# An antibody Fv against an iron-sulfur cluster assembly protein

The surface this antibody Fv covers belongs to an iron-sulfur cluster assembly protein from Methylobacteriaceae. It spans two helices, a loop and the edge of a sheet, and mixes charged side chains with exposed hydrophobic ones.

Target sequence: MAITRDHVLKALSTVTVDRGGTTLPGSGRLSQVVIDAGGRVMFSISIDPSEAERFEPVRREAEGRVLALPGVSSVLASLTSERPNAPGPGAPRQS

Starting design: VH: EVQLQQPGPVLVKPGASVRMSCKASGYTSDYSTSNWVKQSHGKSLEWIGIIDFLIELTKYNQKFKGKATLTVDTSSSTAYMELNSLTSEDSAVYYCTRKEFILGNNRLKHYWGQGTSVTVSS VL: DVVLTQTPLSLPVNIGDQASISCKSTKSLFQIFGLSRFDWYLQKPGQSPQLLIYLASNRASGVPDRFSGSGSGTDFTLKISRVEAEDLGVYYCFQQGGQGTFGSGTKLEIK

The two are predicted to dock like this:
Amino acid sequence: MAITRDHVLKALSTVTVDRGGTTLPGSGRLSQVVIDAGGRVMFSISIDPSEAERFEPVRREAEGRVLALPGVSSVLASLTSERPNAPGPGAPRQS
Amino acid sequence: EVQLQQPGPVLVKPGASVRMSCKASGYTSDYSTSNWVKQSHGKSLEWIGIIDFLIELTKYNQKFKGKATLTVDTSSSTAYMELNSLTSEDSAVYYCTRKEFILGNNRLKHYWGQGTSVTVSS
Amino acid sequence: DVVLTQTPLSLPVNIGDQASISCKSTKSLFQIFGLSRFDWYLQKPGQSPQLLIYLASNRASGVPDRFSGSGSGTDFTLKISRVEAEDLGVYYCFQQGGQGTFGSGTKLEIK
């Protein structure tokens, strides 16, 4: 049985990003989750550069939780401070 | 400290099934995984499969598909493995493990049970 | 299927010696992306296995710093800088790049 994006998202819902209990998927910070046929998983977490120290534990927890999932062979979780494409007028930025 | 409790030795007849438990004491996390490992006498370790307690997703070694069935009971923090259609080739020690990744410090906790010895009489 | 080949199969040592164990994979366990699962376990006589090294180079909780792991791709190494009596037993490498696979084992024993 192959690991799916929904499996990864459910696992990441156990990871919180603040003391109020906001989940990583619910924070608006989580990128699309990429999973290849070999079970390699990649995603990023959007942050301001000033948040890097605070979010490194979050990145590490997310990475470890996903690595533990059946069918996952490796994980890359990154902190990013820029979007791949600049949003057009009216595009929301989530934080 | 987490401890994994497995049943003591079992003697079974060929063709029967056996279901063995692996109960974690003091463990409350539902994001852990349980692996099962076979060790025949005088031989190396063989990985049987893994099950996640939260999503109950399983992955089996192809060699054990149809032979082993992994399940969990999260309310009792117990993992189960059933072996069917036993033959003398199934005589071995069967270990369970639990894996937990702790927030913020890269620590991996990986607990092993003491193993259940299964002997299939022929 | 991935096969892990350990060398040597038997490693006789004196207490205080350095020891080195090799594990080679038939497929690259390539780590372009962050983390991948490659572990070392020790099974002491009469005991269940215990985790020593995970993610190729990280020592598990409680493992002395005389143990170190290294490698990537197809070649992985476990080193013990100064062998103690408690280190004797069988060492296994393990990978989980799909289904899990253990190496054949290396018995560390007294000369």

Residues labelled heavy or light are the binder's, numbered sequentially along each chain, not by an antibody scheme. All structures and effects described here are computed predictions, unverified by experiment.

At the start, heavy CDR-H2 lies over the target's N-terminal region and Pro70, CDR-H3 meets the helix around target Glu61, and light CDR-L1 reaches target Leu67 and Val75. Each variant is compared with the best design so far, called the reference.

## The heavy-chain loops on the helices

The first variant is heavy Leu54Ile + heavy Leu57Lys + light Leu35Ile. Heavy Leu54 grazes target Lys10, Thr14 and Arg65, and heavy Leu57 rests against target Met1, Ile3, His7 and Pro70. Light Leu35 contacts target Glu63 and Leu67 and shares a backbone hydrogen bond with Val75. The result is a looser predicted binder than the starting design, which remains the reference. No reliable pose emerges. A charge in a largely hydrophobic patch is a plausible cause, though any of the mutations could contribute.

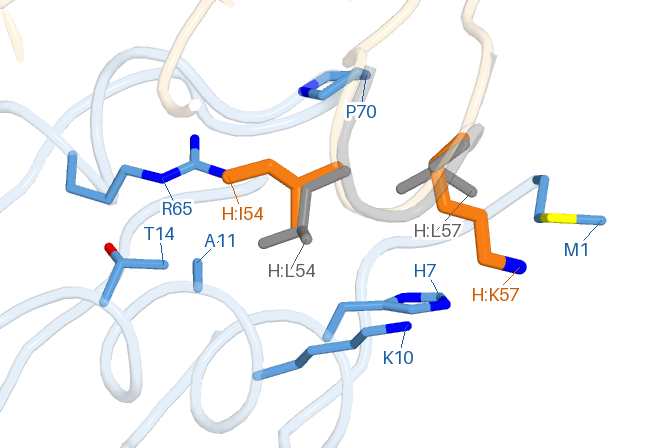
Heavy Leu57Lys + Leu54Ile laid onto the earlier pose near target Met1, His7, Lys10 and Pro70, with old side chains gray, new ones orange and target residues blue. Here and below, any dashes link polar atoms that lie close in one sampled model; the text goes by what most predictions agree on, which may be fewer bonds.

In heavy Leu103Tyr + Asn105Tyr, the leucine being replaced lies against target Glu61, and the asparagine brushes target Arg60. Once the pair is introduced, the predicted interaction strengthens, and this becomes the reference. Heavy Tyr105 reaches target Leu67, while heavy Tyr103 finds no lasting partner. Light Arg37 gains a hydrogen bond to the backbone of target Val72, and heavy Phe101 leaves target Gly64. Covering an exposed leucine with a ring may help, but neither tyrosine is tested alone.

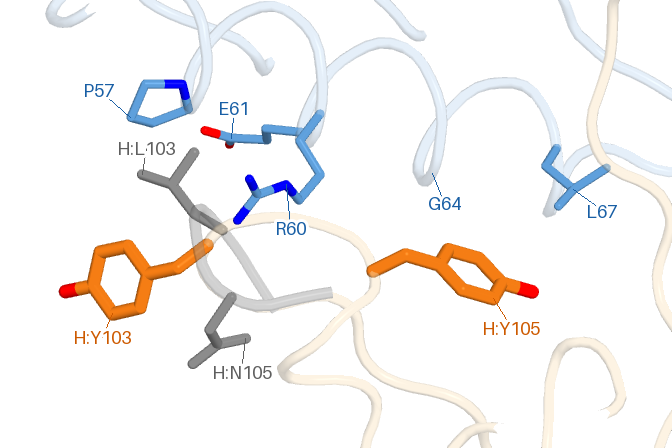
Heavy Leu103Tyr + Asn105Tyr with target Arg60, Glu61, Gly64 and Leu67.

Next comes heavy Phe101Met + light Gly97Ser. The phenylalanine now sits on target Ala68, and the glycine skims target Gly38 and Ser73. The predicted effect on binding is about neutral, so the reference stays. Heavy Met101 only grazes target Arg65, light Ser97 only grazes target Ser73, and heavy Ile55 and light Arg37 lose contacts with target Leu69. An aromatic ring at heavy 101 appears dispensable.

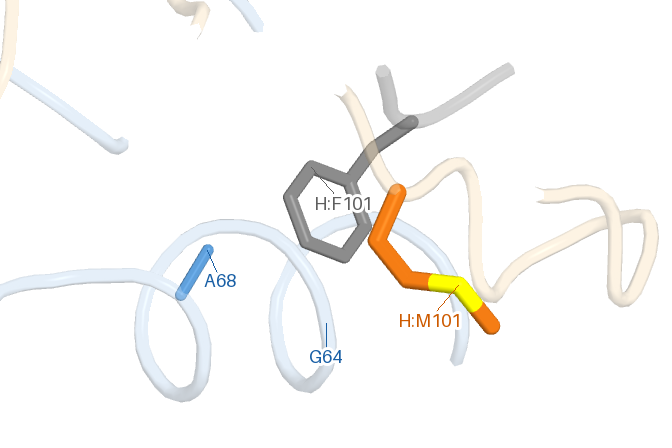
Heavy Phe101Met beside target Gly64 and Ala68.

Heavy Ile55Glu + Leu57Pro + Gly104Gln replaces an isoleucine lying on target His7, Lys10 and Leu69, a leucine on target Ile3, His7 and Pro70, and a glycine just touching target Arg60 and Glu61. This is a far weaker predicted binder than the reference, and it cannot be placed with confidence. Glutamate puts charge where a hydrocarbon sat, and proline restricts the backbone, so either could disrupt CDR-H2 packing.

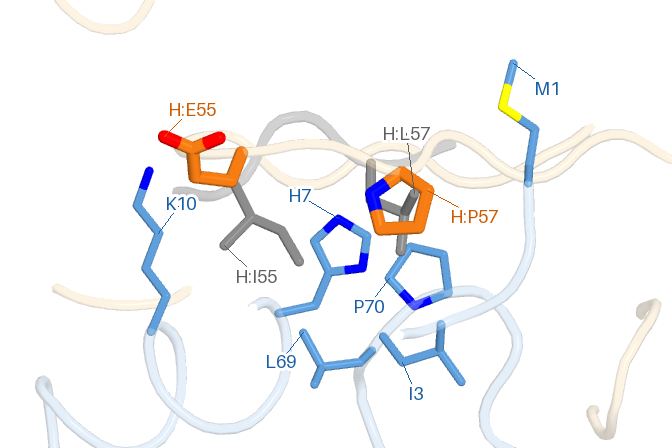
Heavy Leu57Pro + Ile55Glu laid onto the earlier pose, with target Ile3, His7, Lys10, Leu69 and Pro70.

Heavy Ile51Lys + heavy Leu57Phe + light Gly34Arg changes the same leucine, along with an isoleucine marginally touching target Pro70 and a glycine marginally touching target Val75. The resulting Fv is predicted to bind far more loosely than the reference, and its pose is uncertain. Phenylalanine may be too bulky, or the long, charged newcomers may distort their loops.

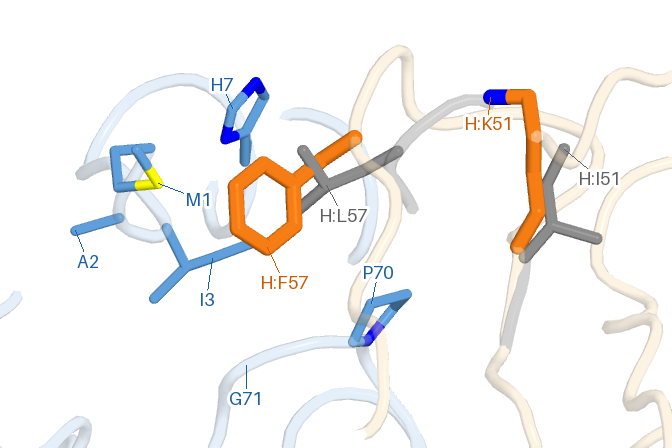
Heavy Leu57Phe + Ile51Lys near target Met1, Ile3, His7 and Pro70.

## The light-chain loops at the sheet edge, and neighbouring CDR-H3

Light Gln31Thr + Ile32Leu alters two residues with no stable hold on the target. With these mutations, the modelled interaction strengthens, and both are carried forward. Neither new residue makes a steady contact, and several contacts disappear: heavy Tyr31 with target Thr14, heavy Ile55 with target Leu69, and light Arg37 with target Val72. The contacts do not explain the gain.

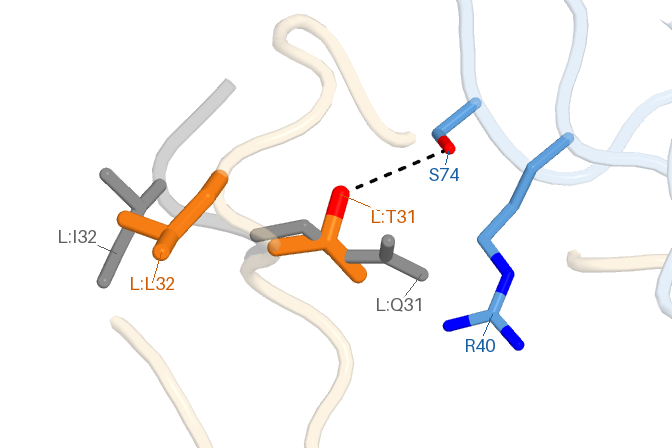
Light Gln31Thr + Ile32Leu with target Arg40 and Ser74.

In heavy Tyr103Phe + light Gly97Asp, the tyrosine scarcely reaches target Glu61, while the glycine now shares a backbone hydrogen bond with target Ser73. The effect on predicted binding is strongly detrimental. Heavy Phe103 stays peripheral. Light Asp97 leans on target Ser73 without the hydrogen bond, and light Leu35 loses its bond to target Val75, although some packing is gained elsewhere. Stripping water from an unpaired carboxylate may be costly here.

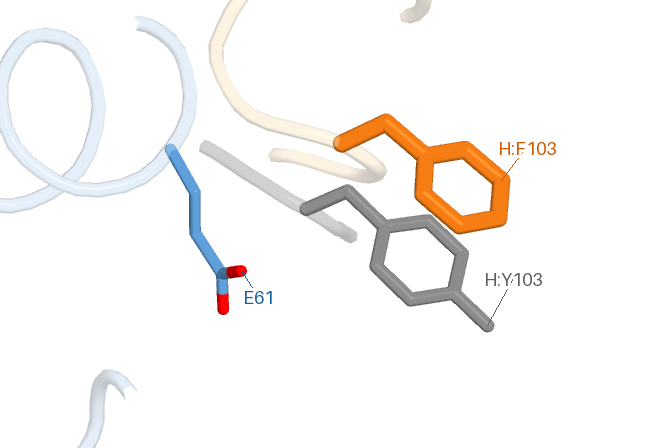
Heavy Tyr103Phe beside target Glu61.

Heavy Tyr105Phe + light Phe33Met replaces a tyrosine with no steady contact in this reference and a phenylalanine resting on target Arg40. The variant is a weaker predicted binder and is set aside. Heavy Phe105 meets target Gly64 and Leu67, and light Met33 meets target Glu63 and Val75, but light Leu35 again loses its backbone bond. Added packing need not improve a design, and the contacts leave the cause unclear.

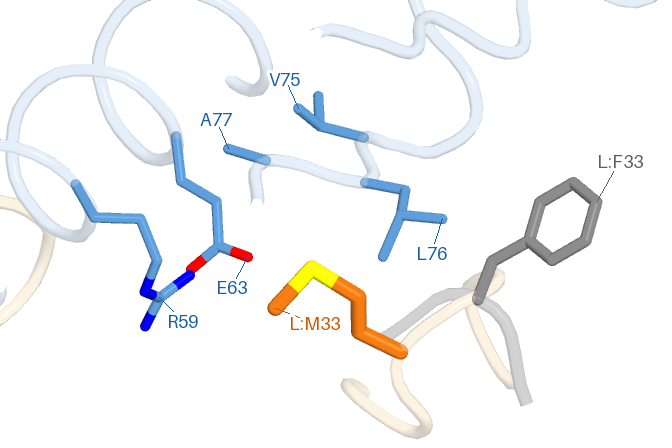
Light Phe33Met, with the old binder laid onto the new pose, near target Glu63, Val75 and Leu76.

The next variant is heavy Tyr103Leu + heavy Gly104Tyr + light Leu35Ile. Both heavy residues skim target Glu61, the glycine also Gly64, while light Leu35 covers target Glu63 and Leu67. The result is a looser predicted binder than the reference. Heavy Leu103 contacts target Glu61, and heavy Tyr104 holds nothing steadily. Light Ile35 keeps the bond to target Val75 but loses the packing. Light Arg37 loses its bond to the target Leu67 backbone, while light Ser36 gains one to target Ser73. Isoleucine branches closer to the backbone than leucine and may fit less well, consistent with the first variant.

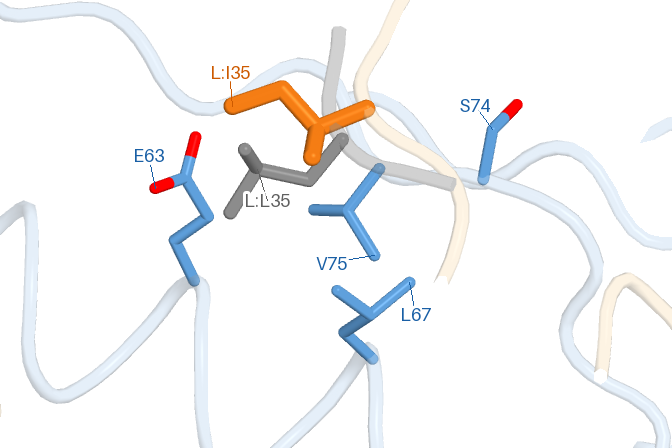
Light Leu35Ile among target Glu63, Leu67, Ser74 and Val75.

## Around target Glu63, Arg65 and Pro70

Heavy Asp52Leu + light Gly97Gln changes an aspartate lying against target Pro70 and the glycine bonded to target Ser73. Once both are introduced, the predicted interaction weakens sharply, leaving no dependable pose. Either new side chain could crowd its site.

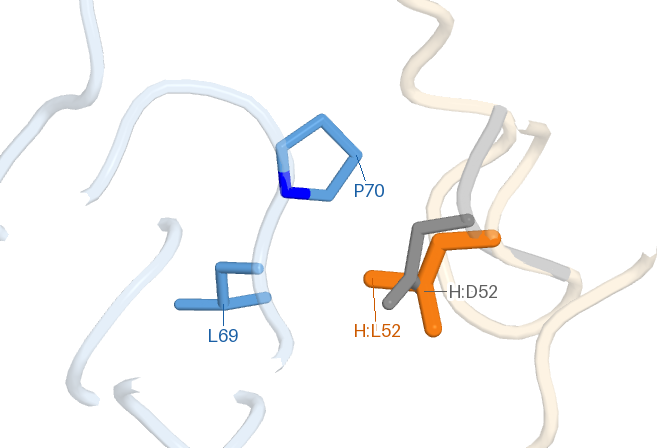
Heavy Asp52Leu beside target Leu69 and Pro70.

In heavy Tyr31Leu + light Phe33Asn + light Gly97Tyr, the old tyrosine contacts target Arg65 and Ala68, the phenylalanine target Arg40, and the glycine the backbone of target Ser73. The predicted effect on binding is favorable, making this the reference. Heavy Leu31 lies on target Thr14 and Arg65, and light Tyr97 on target Ser73. Light Asn33 and heavy Tyr105 both hydrogen-bond to target Glu63, and light Leu32 gains target Met42 and Val75. Supplying donors to a carboxylate while covering hydrophobic strand residues may explain the gain. Light Leu35 loses its backbone bond here too, so that bond seems inessential.

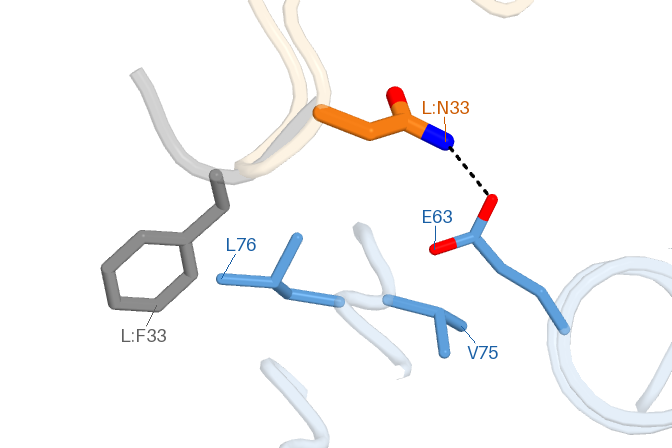
Light Phe33Asn, with the old binder laid onto the new pose, near target Glu63, Val75 and Leu76.

Heavy Asp52Leu + light Thr31Gln removes an aspartate that now forms a salt bridge with target Arg65 besides touching Pro70, and a threonine grazing target Ser74. This is a far weaker predicted binder than the reference, with no trustworthy pose. Heavy Leu52 has now fared badly with two different partners, which suggests that it fits poorly.

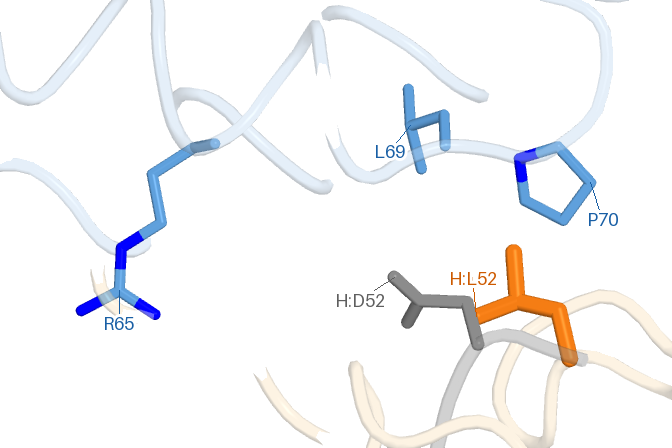
Heavy Asp52Leu with target Arg65, Leu69 and Pro70.

Heavy Phe101Tyr + light Thr31Phe changes the same threonine and a phenylalanine currently against target Arg65. The resulting Fv is expected to bind more loosely than the reference. Heavy Tyr101 shifts to target Ala68, and light Phe31 finds no steady partner. The added bulk seems to buy nothing, though the contacts do not show which mutation hurts.

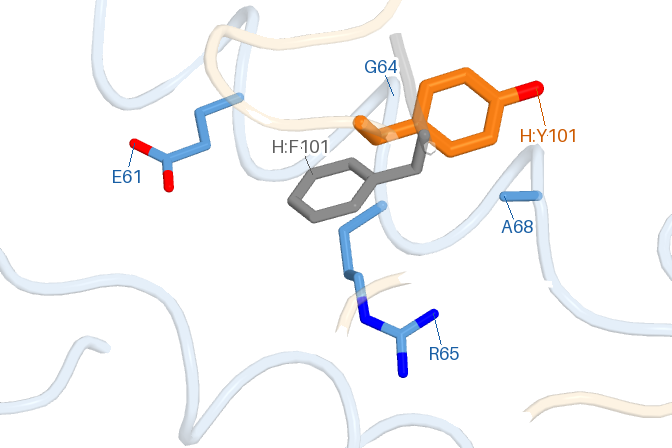
Heavy Phe101Tyr with target Glu61, Gly64, Arg65 and Ala68.

Heavy Leu57Arg + Phe101Asp replaces the leucine on target Ile3, His7 and Pro70 and the phenylalanine on target Arg65. With both in place, the modelled interaction weakens greatly, and no pose is convincing. Charged groups probably substitute poorly for nonpolar packing at one or both sites.

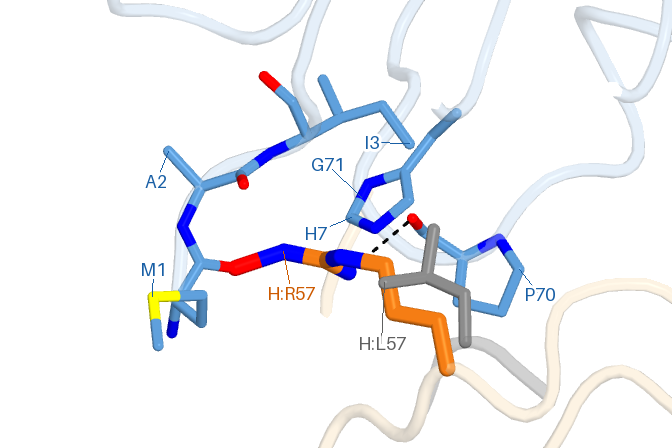
Heavy Leu57Arg near target Met1, Ile3, His7 and Pro70.

Heavy Asp52Ser + Phe101Leu alters two partners of target Arg65, the salt-bridging aspartate and the adjacent ring. The computed effect on binding is favorable, and the variant becomes the reference. Heavy Ser52 keeps target Pro70 without the salt bridge, and heavy Leu101 lightly touches target Gly64 and Leu67. Heavy Leu54 now settles on target Lys10 and Ala11, and heavy Leu57 on target Met1. A small residue at heavy 52 may let CDR-H2 seat more closely, although heavy Leu101 could share the credit. The trouble with heavy Leu52 thus looks more like bulk or lost polarity than lost charge.

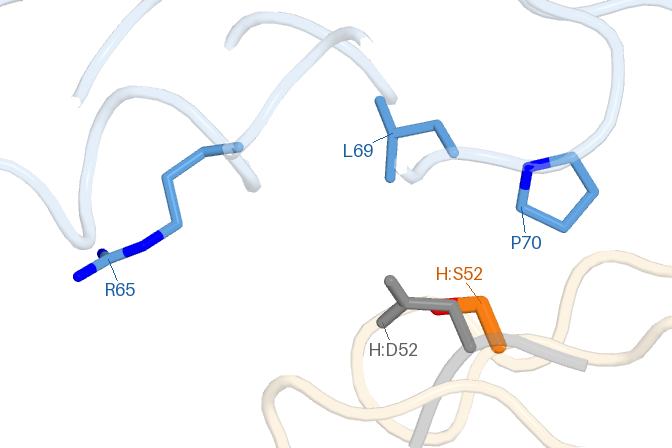
Heavy Asp52Ser with target Arg65, Leu69 and Pro70.

Heavy Glu56Asp + Glu100Asn changes two glutamates with no consistent target contact. The variant is a weaker predicted binder than the reference. Heavy Asp56 brushes target His7, and heavy Asn100 has no steady partner. Heavy Lys59 and Leu101 gain contacts, but heavy Asn106 loses a hydrogen bond to target Arg60, and light Thr31 its packing on target Ser74. The cost may be indirect, through loop shape.

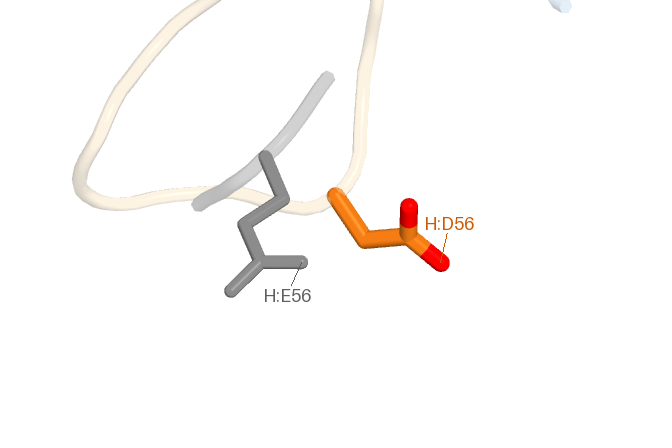
Heavy Glu56Asp, with no target residue close enough to be drawn.

## The interface as a whole

The best design carries heavy Tyr31Leu + Asp52Ser + Phe101Leu + Leu103Tyr + Asn105Tyr and light Gln31Thr + Ile32Leu + Phe33Asn + Gly97Tyr. It is predicted to bind far better than the start, in a confidently modelled pose.

Final design: VH: EVQLQQPGPVLVKPGASVRMSCKASGYTSDLSTSNWVKQSHGKSLEWIGIISFLIELTKYNQKFKGKATLTVDTSSSTAYMELNSLTSEDSAVYYCTRKELIYGYNRLKHYWGQGTSVTVSS VL: DVVLTQTPLSLPVNIGDQASISCKSTKSLFTLNGLSRFDWYLQKPGQSPQLLIYLASNRASGVPDRFSGSGSGTDFTLKISRVEAEDLGVYYCFQQYGQGTFGSGTKLEIK

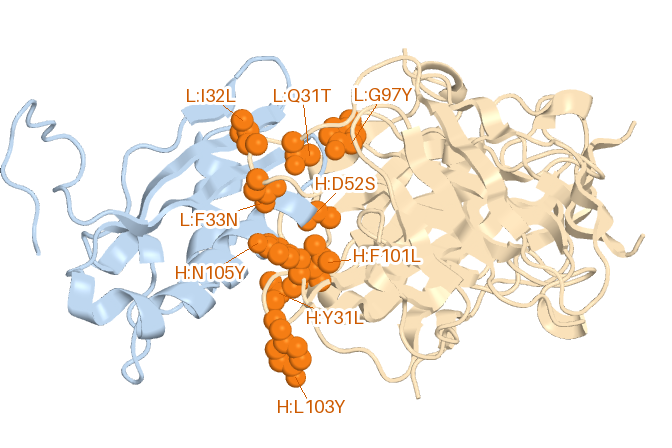
The final complex, with the target pale blue, the binder pale orange and side chains that differ from the start as orange spheres.

Because mutations always come in groups, single-position preferences remain inferences. The predictions favor aliphatic side chains at heavy 31, 50, 54, 55 and 57, covering the target's N-terminal region, Leu69 and Pro70, with a small polar residue at heavy 52. They favor hydrogen-bonding groups along the second helix: heavy Tyr105 and light Asn33 for target Glu63, heavy Asn106 for target Arg60, and light Arg37 for the backbone of target Leu67 and nearby Val72. At the sheet, light Leu32 covers target Arg40, Met42, Val75 and Leu76, while light Thr31 and Tyr97 rest on target Ser74 and Ser73, respectively.

The predictions disfavor variants that replace heavy Leu57, put leucine at heavy 52 or isoleucine at light 35, or introduce an acidic residue at heavy 55, heavy 101 or light 97.